# Mutating a minibinder against ribosomal protein uL18

The target is bacterial large ribosomal subunit protein uL18.

Target sequence: MKITSSHKSIKRERRHKRIRSQVVGAAERPRLAVFRSNRYIYAQIINDATGSTIVSASDIKIKKGTKVERANIVGATIAGLATKANVMQVVFDRGGFNYTGRVKALADAARGAGLIF

Starting binder: DEDLYPLFVNFYYGGALIYLILEVRGNKVIIDMYRPAEKYKDASISKEEVEKIAKEVAKELGLEYVKEEELQ

Structure prediction before any mutation:
């Protein structure tokens, strides 16, 4: 079993790990992965070739607003972080979550802030 | 509140990329969720295997892994 883990940072550090898959299918289009729990919504932009997180955002520290309003903020945030990391286009990965509610709000906000997918 | 934050842990299990999200509260770490990457959607991993990873991450960071039901 091969393990790559993030660890040892108040500011969230990630360890890059090379895998056997190639980047030709994911070149310049990393994956926007969305995760929804009962309490929170998370987004990561991930380099599929390495499994590494390029940028991430969540609503865990957002104290005001409905869950949908917070999802909008997360979507705008991840798109802004993507732009700063020179990521303009992604493949959307909703991970089996339905494209409704908070997931849709996050995606719509990310598109509205300029992220292409 | 700097004592509440997520950790994103991506790891390979059985050739599949697994996303693991941990919630840190103070010095405690719980598993919030995990899933395979969509490319590997048919992959599975037991909660026990994910807990091993969570405990390793917690130990490396000097945090205490706890099960969610123990937080009350």
């Amino acid at each position: 079993m091969k393990i790559t883990s993030s660890h040892k940072s108040i500011k969230r550090e990630r360890r890059h790990k090379r895998i056997r898959s190639q980047v030709v299918g994911a070149a310049e289009r990393p994956r926007l992965a969305v995760f929804r729990s009962n309490r929170y919504i998370y987004a990561q932009i991930i380099n599929d070739a390495t499994g590494s997180t390029i940028v991430s955002a969540s609503d865990i520290k957002i104290k005001k607003g409905t869950k949908v309003e917070r999802a909008n903020i997360v979507g705008a945030t991840i798109a802004g972080l993507a732009t700063k990391a020179n990521v303009m286009q992604v493949v959307f990965d909703r991970g089996g979550f339905n494209y409704t509610g908070r997931v849709k709000a996050l995606a719509d906000a990310a598109r509205g802030a300029g992220l292409i997918f | 509140d700097e004592d509440l934050y997520p950790l994103f842990v991506n790891f390979y299990y059985g050739g599949a990329l697994i996303y693991l999200i941990l919630e840190v509260r103070g010095n405690k770490v719980i598993i919030d969720m995990y899933r395979p990457a969509e490319k590997y959607k048919d992959a599975s991993i037991s909660k026990e295997e994910v807990e091993k990873i969570a405990k390793e991450v917690a130990k490396e960071l000097g945090l205490e892994y706890v099960k969610e039901e123990e937080l009350q």

None of these binders has been made or assayed; all structures and binding effects are computed predictions.

## L to T at position 7, N to Y at position 10

Problem: On the binder's first strand, L7 has no steady target contact, while N10 hydrogen-bonds to the target's T53 and G51 backbone. Do the predictions advise avoiding these mutations?

Solution: Yes, predicted binding drops, so the starting binder remains the working design. T7 finds no partner. Y10 hydrogen-bonds to target Q44 and T53 and packs against Q44, I46 and G51, but the pose shifts and binder L17 leaves target G51. The ring may be too bulky, though neither mutation is isolated.

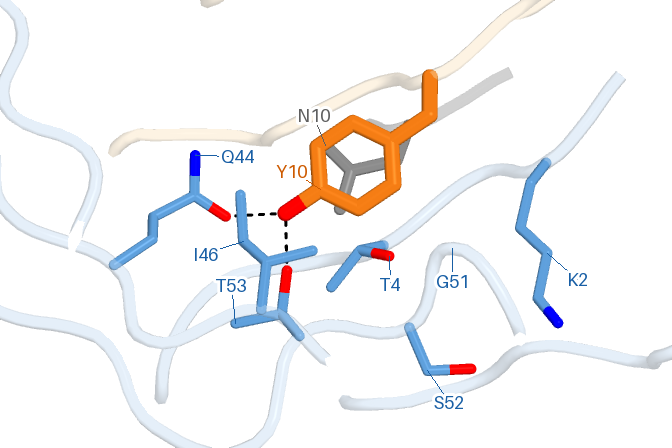
N to Y at position 10, with the old side chain gray, the new one orange, and target residues including Q44, I46, G51 and T53 blue. The close-ups each come from a single predicted structure, whose polar contacts are dashed; a bond that most other predictions lack is treated as absent in the text.

## S to V at position 44

Problem: Binder S44 lies in a loop without lasting target contact. Is predicted binding better with valine, or not?

Solution: Not better; it is essentially unchanged, and S44 stays. Valine does not engage the target either, which probably explains the indifference.

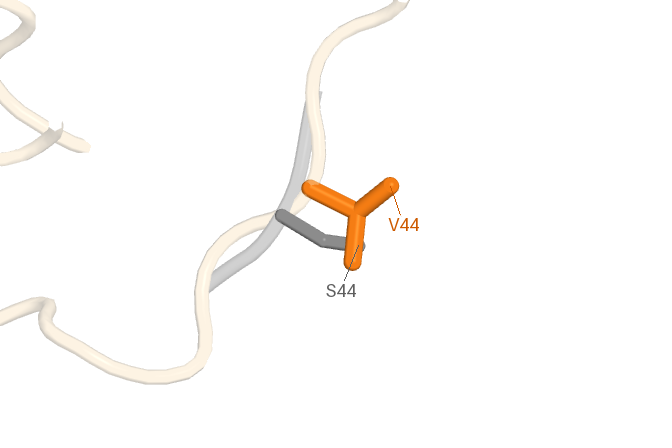
S to V at position 44, with no target residue near enough to draw.

## D to Y at position 32

Problem: D32, on the binder's third strand, hydrogen-bonds to target S37 and Y42 and rests against Y42. Is the tyrosine variant predicted to be a stronger binder than the working design?

Solution: No, weaker, and D32 stays. The variant cannot be placed confidently, so its contacts are unknown. A large ring plausibly cannot reproduce the short carboxylate's hydrogen bonds.

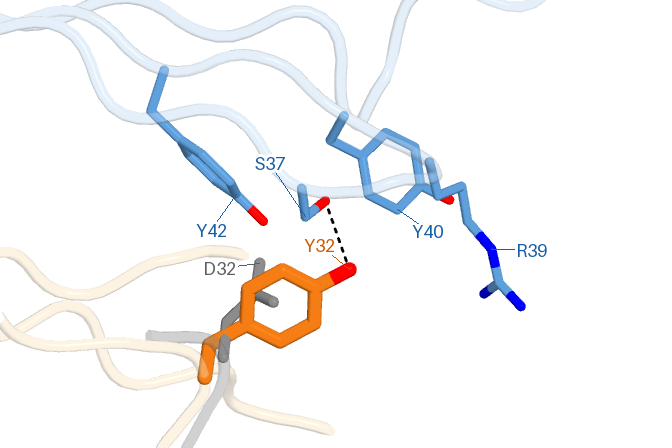
D to Y at position 32, beside target S37, R39, Y40 and Y42.

## F to H at position 8, V to L at position 9

Problem: On the binder's first strand, F8 lies against target Y42, Q44 and S56, while V9 has no steady partner. Does this variant show enhanced predicted affinity over the working design?

Solution: No, greatly diminished, and both mutations are discarded. No reliable bound arrangement emerges. Putting polar histidine in a packed phenyl ring's place is a likely cause, but leucine may contribute.

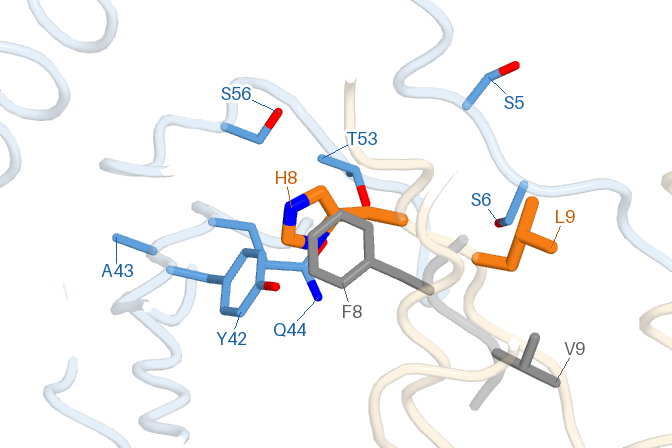
F to H at position 8 and V to L at position 9, near target Y42, Q44 and S56.

## N to S at position 10

Problem: Binder N10 hydrogen-bonds to the target's T53 and G51 backbone. Should serine be avoided here?

Solution: Yes, modelled binding falls, and N10 stays. S10 has a backbone hydrogen bond with target K2 but makes neither original bond. Binder L17 also leaves target G51, and binder E38 loses its backbone bond to target D93. Serine seems too short where tyrosine seemed too large.

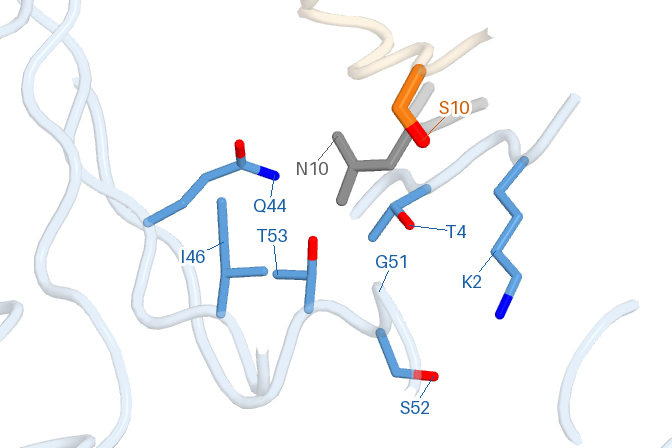
N to S at position 10, near target K2, Q44, G51 and T53.

## Y to R at position 12

Problem: Y12, on the binder's first strand, only grazes target D48, A49 and G51. Is computed binding better with arginine, or not?

Solution: Not better; it is about level, so Y12 stays. R12 hydrogen-bonds to the backbone of target A49, but a bond at the interface's edge may do little more than replace one to water.

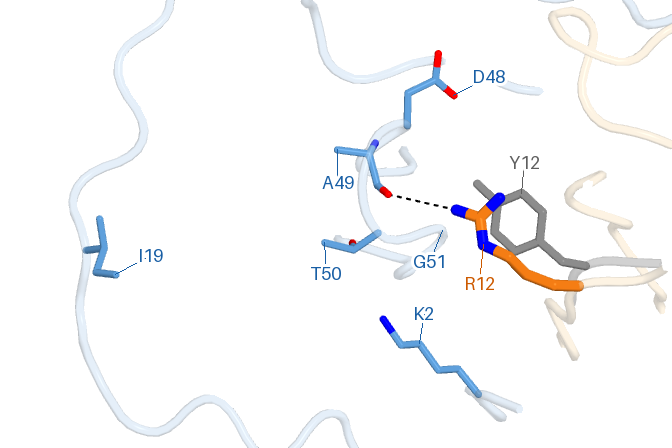
Y to R at position 12, near target D48, A49, T50 and G51.

## Y to F at position 12

Problem: This mutation removes the hydroxyl from binder Y12, which skims target D48, A49 and G51. Is the variant expected to bind more strongly than the working design?

Solution: No, about equally, and it is set aside. F12 rests against target T50, with small contact changes elsewhere. Together with the arginine result, this suggests a tolerant position.

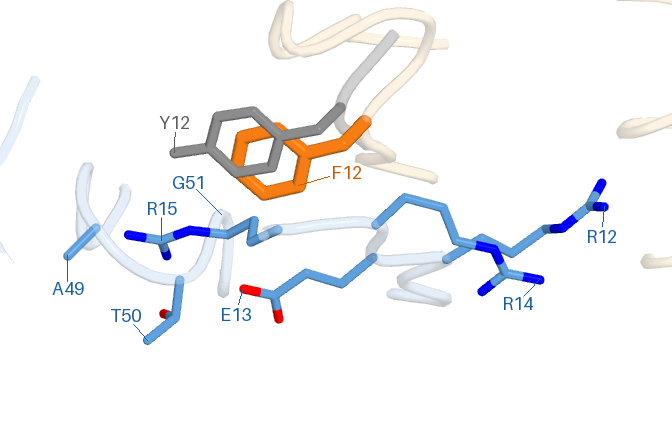
Y to F at position 12, near target A49, T50 and G51.

## M to V at position 33

Problem: M33, on the binder's third strand, contacts target F35 and F97. Does the valine variant show enhanced predicted affinity over the working design?

Solution: Yes, enhanced, and V33 joins the working design. It packs against target Y42 instead. Binder N10 gains a hydrogen bond to target Q44 and binder Y19 reaches target A33, while binder L17 and E38 lose some packing. Compact, beta-branched valine suits strands and may let its neighbours settle more snugly.

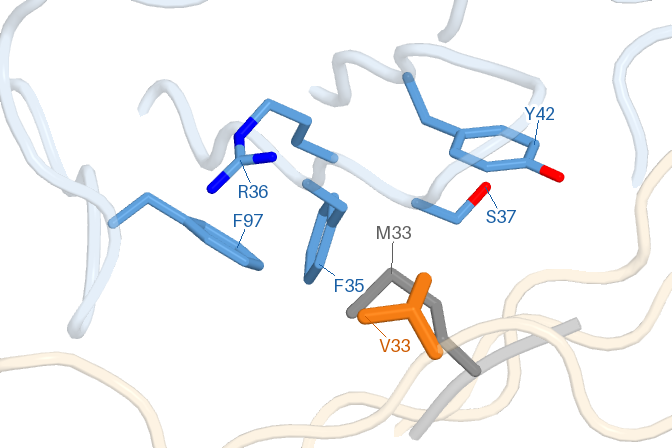
M to V at position 33, among target F35, S37, Y42 and F97.

## L to Y at position 4

Problem: L4, on the binder's first strand, leans on target I60. Should tyrosine be avoided here?

Solution: Yes, predicted binding declines, and L4 stays. Y4 touches the same target residue, so the contacts do not explain the loss.

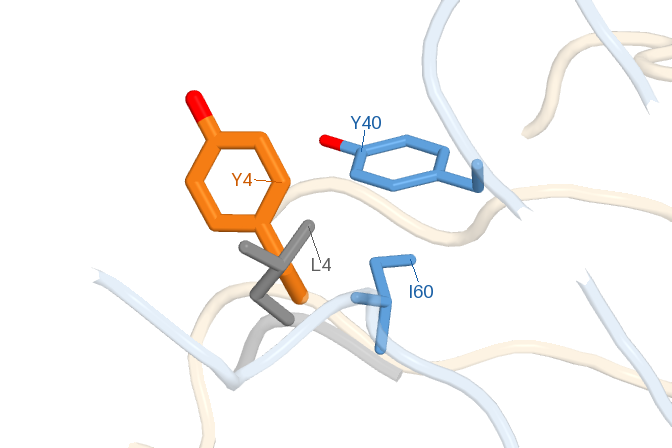
L to Y at position 4, beside target Y40 and I60.

## Y to F at position 19, E to L at position 68

Problem: Y19, on the binder's second strand, packs against target A33, F35 and I46. Binder loop residue E68 forms a salt bridge with target R39. Is modelled binding better after both mutations, or not?

Solution: Better, yes, and both are carried forward. F19 keeps the same partners, while L68 only brushes target R39. Binder D32 now forms a salt bridge with that arginine, and binder L17 regains target G51. Removing a hydroxyl may make the ring easier to bury on this nonpolar patch, but this variant cannot divide the credit.

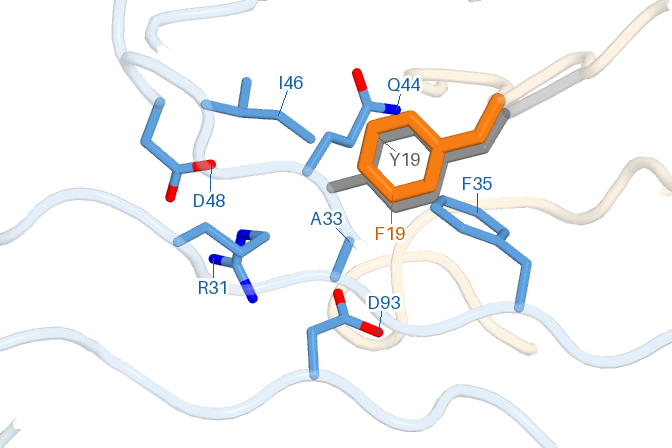
Y to F at position 19, near target A33, F35, Q44 and I46.

## P to Y at position 6, F to V at position 8

Problem: On the binder's first strand, P6 touches target Y42 and I60, and F8 covers target Y42, Q44 and S56. Is this variant a stronger predicted binder than the working design?

Solution: No, far weaker, and neither mutation is kept. Y6 retains proline's partners, adds target S58, and hydrogen-bonds to the target's S56 and A57 backbone. V8, however, hardly reaches the target, and binder D32 loses its salt bridge to target R39. The new tyrosine apparently cannot replace the missing phenyl ring, although losing proline may also hurt.

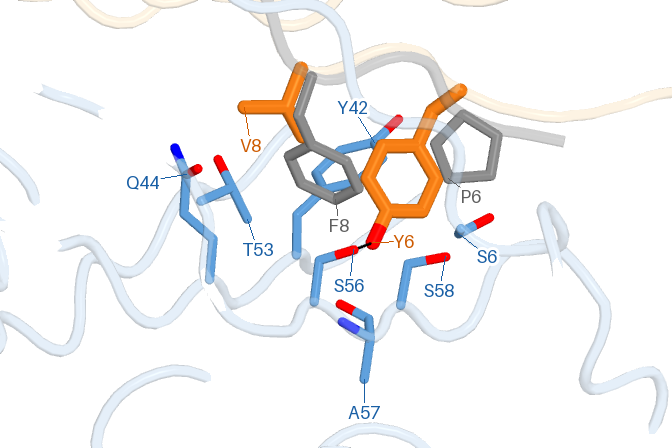
P to Y at position 6 and F to V at position 8, near target Y42, Q44, S56, A57 and S58.

## F to Y at position 19, S to V at position 44

Problem: Binder F19 sits against target A33, F35 and I46, while binder S44 has no steady contact. Does this variant show enhanced computed affinity over the working design?

Solution: No, diminished, so F19 and S44 stay. Y19 keeps the same partners and V44 has none, but binder R35 loses target F97 and binder E38 loses target R94 and G95. Since V44 alone was neutral earlier, the restored hydroxyl, which finds no target hydrogen bond, is the likelier cause.

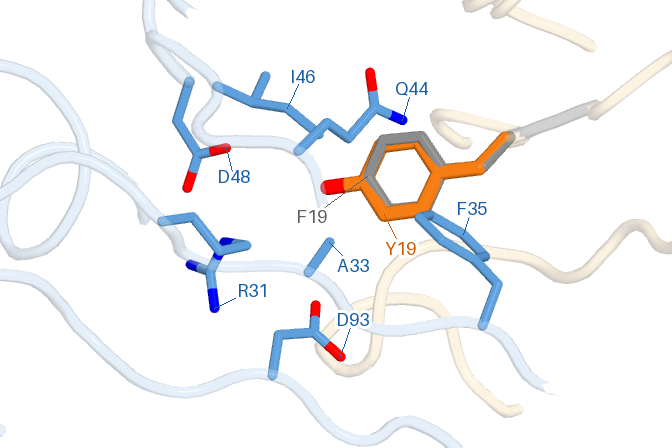
F to Y at position 19, with the old binder laid onto the new pose, near target A33, F35 and I46.

## R to L at position 35

Problem: R35, on the binder's third strand, forms a salt bridge with target D93, hydrogen-bonds to the backbones of target V34 and D93, and lies against target F35, G95 and F97. Should leucine be avoided here?

Solution: Yes, predicted binding drops sharply, and R35 stays. L35 preserves the packing partners but loses the salt bridge and hydrogen bonds. Arginine's charged head therefore appears to supply much of this position's value.

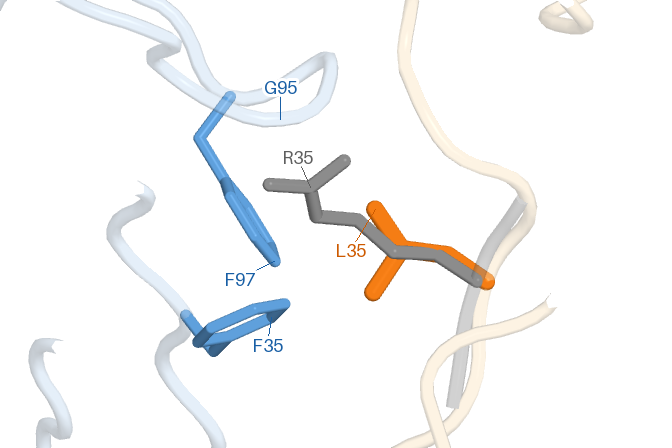
R to L at position 35, with the old binder laid onto the new pose, beside target F35, G95 and F97.

## F to T at position 19

Problem: The ring of binder F19 spans target A33, F35 and I46. Is predicted binding better with threonine, or not?

Solution: Better, yes, and T19 enters the working design. It still touches target F35 and adds a hydrogen bond to target Q44. Binder F8 gains target A43, binder N10 gains target I46, and binder Y12 bonds to the backbone of target D48, although binder E38 loses contacts. Threonine's hydroxyl finds a partner where tyrosine's did not, and its small size may let the first strand approach more closely.

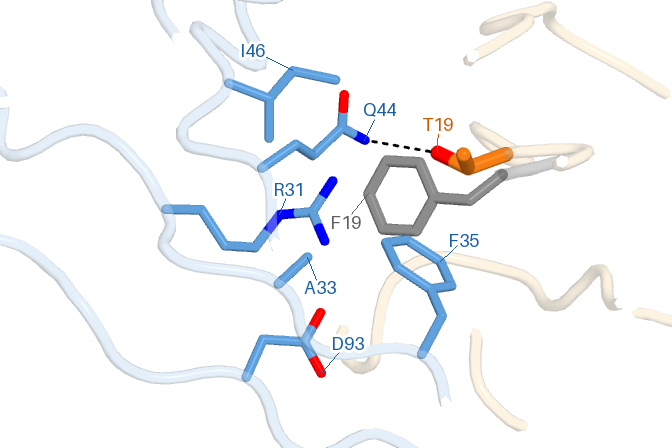
F to T at position 19, near target A33, F35, Q44 and I46.

## V to H at position 33

Problem: Binder V33 rests against target Y42. Is the histidine variant predicted to bind more strongly than the working design?

Solution: No, more weakly, and V33 stays. H33 contacts target F35 instead of Y42. Methionine also touched F35 and fared worse than valine, suggesting that a compact side chain against target Y42 fits better.

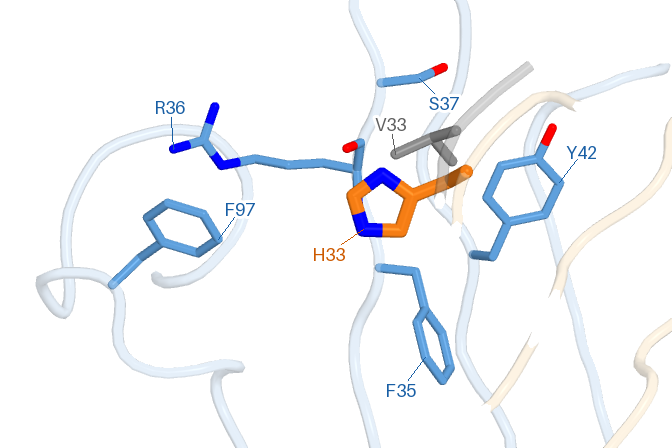
V to H at position 33, among target F35, S37, Y42 and F97.

## Y to H at position 5

Problem: Y5, on the binder's first strand, makes only glancing contact with target S5, I60 and K61. Does the histidine variant show enhanced modelled affinity over the working design?

Solution: No, comparable, and Y5 stays. H5 packs against target H7, a contact that seems to add little.

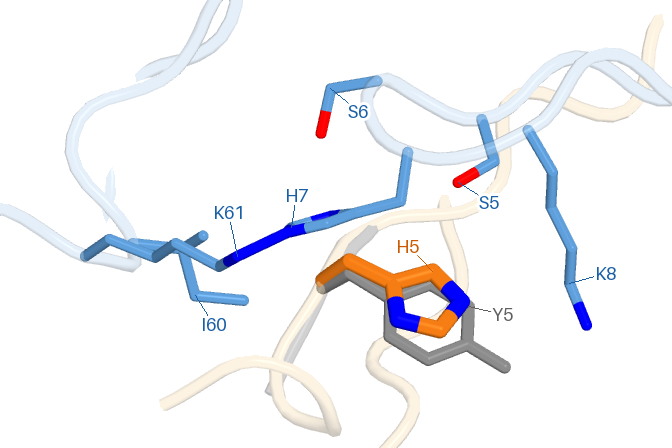
Y to H at position 5, near target S5, H7, I60 and K61.

## F to Q at position 8

Problem: Binder F8 shares a backbone hydrogen bond with target T4 and packs against target Y42, A43, Q44 and S56. Should glutamine be avoided here?

Solution: Yes, computed binding falls steeply, and F8 stays. Q8 keeps the backbone bond but packs only against target T4 and Q44. Binder N10 and T19 both lose their hydrogen bonds to target Q44, and a new salt bridge from binder E60 to target R12 does not compensate. This single mutation suggests that the ring both fills its own site and supports the neighbouring polar contacts.

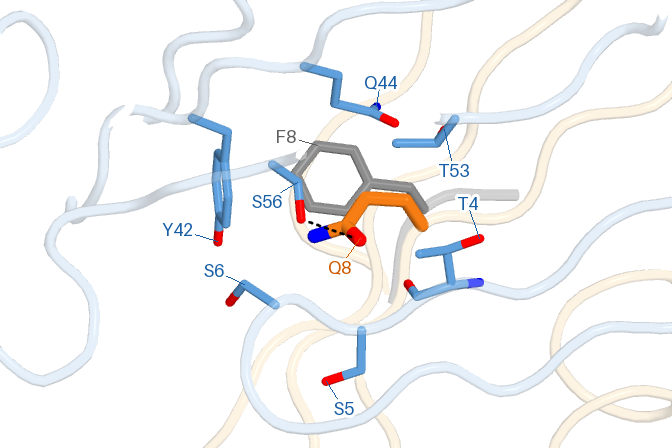
F to Q at position 8, near target T4, Y42, Q44 and S56.

## E to M at position 60

Problem: E60, on the binder's helix, scarcely reaches target I3. Is predicted binding better with methionine, or not?

Solution: Not better; it is much the same, and E60 stays. M60 packs against target M1 while binder L68 loses contact with target R39, changes that may be minor or may cancel.

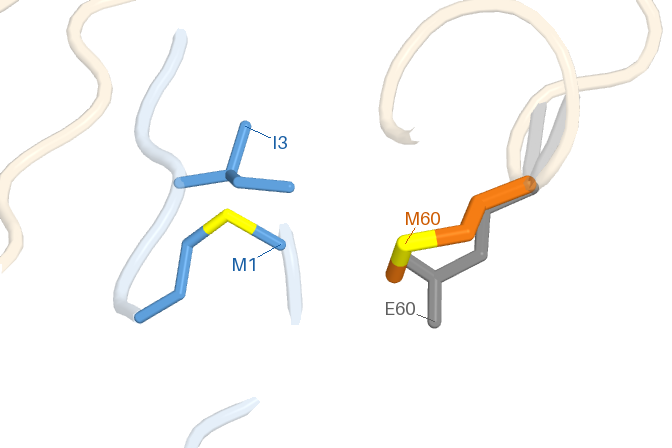
E to M at position 60, beside target M1 and I3.

## The resulting design

The best design overall carries Y to T at position 19 (by way of F), M to V at position 33 and E to L at position 68. It is predicted to bind far better than the starting binder, and its interface is modelled with confidence.

Final sequence: DEDLYPLFVNFYYGGALITLILEVRGNKVIIDVYRPAEKYKDASISKEEVEKIAKEVAKELGLEYVKLEELQ

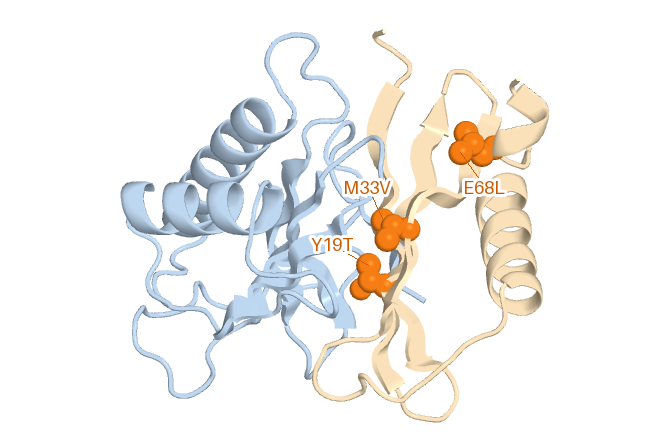
The final complex, with the target pale blue, the binder pale orange and the side chains that differ from the start as orange spheres.

## What this target wants from a binder

The predictions favor binder strands laid across the target's F35, Y42, Q44 and I46, with the first strand also pairing, backbone to backbone, with target K2 and T4. Two binder side chains stand out. Position 8 favors phenylalanine's nonpolar ring against target Y42 and Q44, and position 35 favors arginine, which bonds to target D93 and the nearby backbone.

Around these, the predictions favor compact binder residues with well-placed partners: N10 and T19 hydrogen-bonding to target Q44, D32 engaging target S37, R39 and Y42, and V33 resting on target Y42. Binder L68 is never tried alone, so its contribution is unknown. The single mutations at binder positions 5, 12, 44 and 60 make little difference.

Above all, the predictions advise against giving up the binder's F8 ring or R35 charge. They also disfavor tyrosine at positions 4, 19 and 32, methionine or histidine at 33, and serine, and possibly tyrosine, at 10.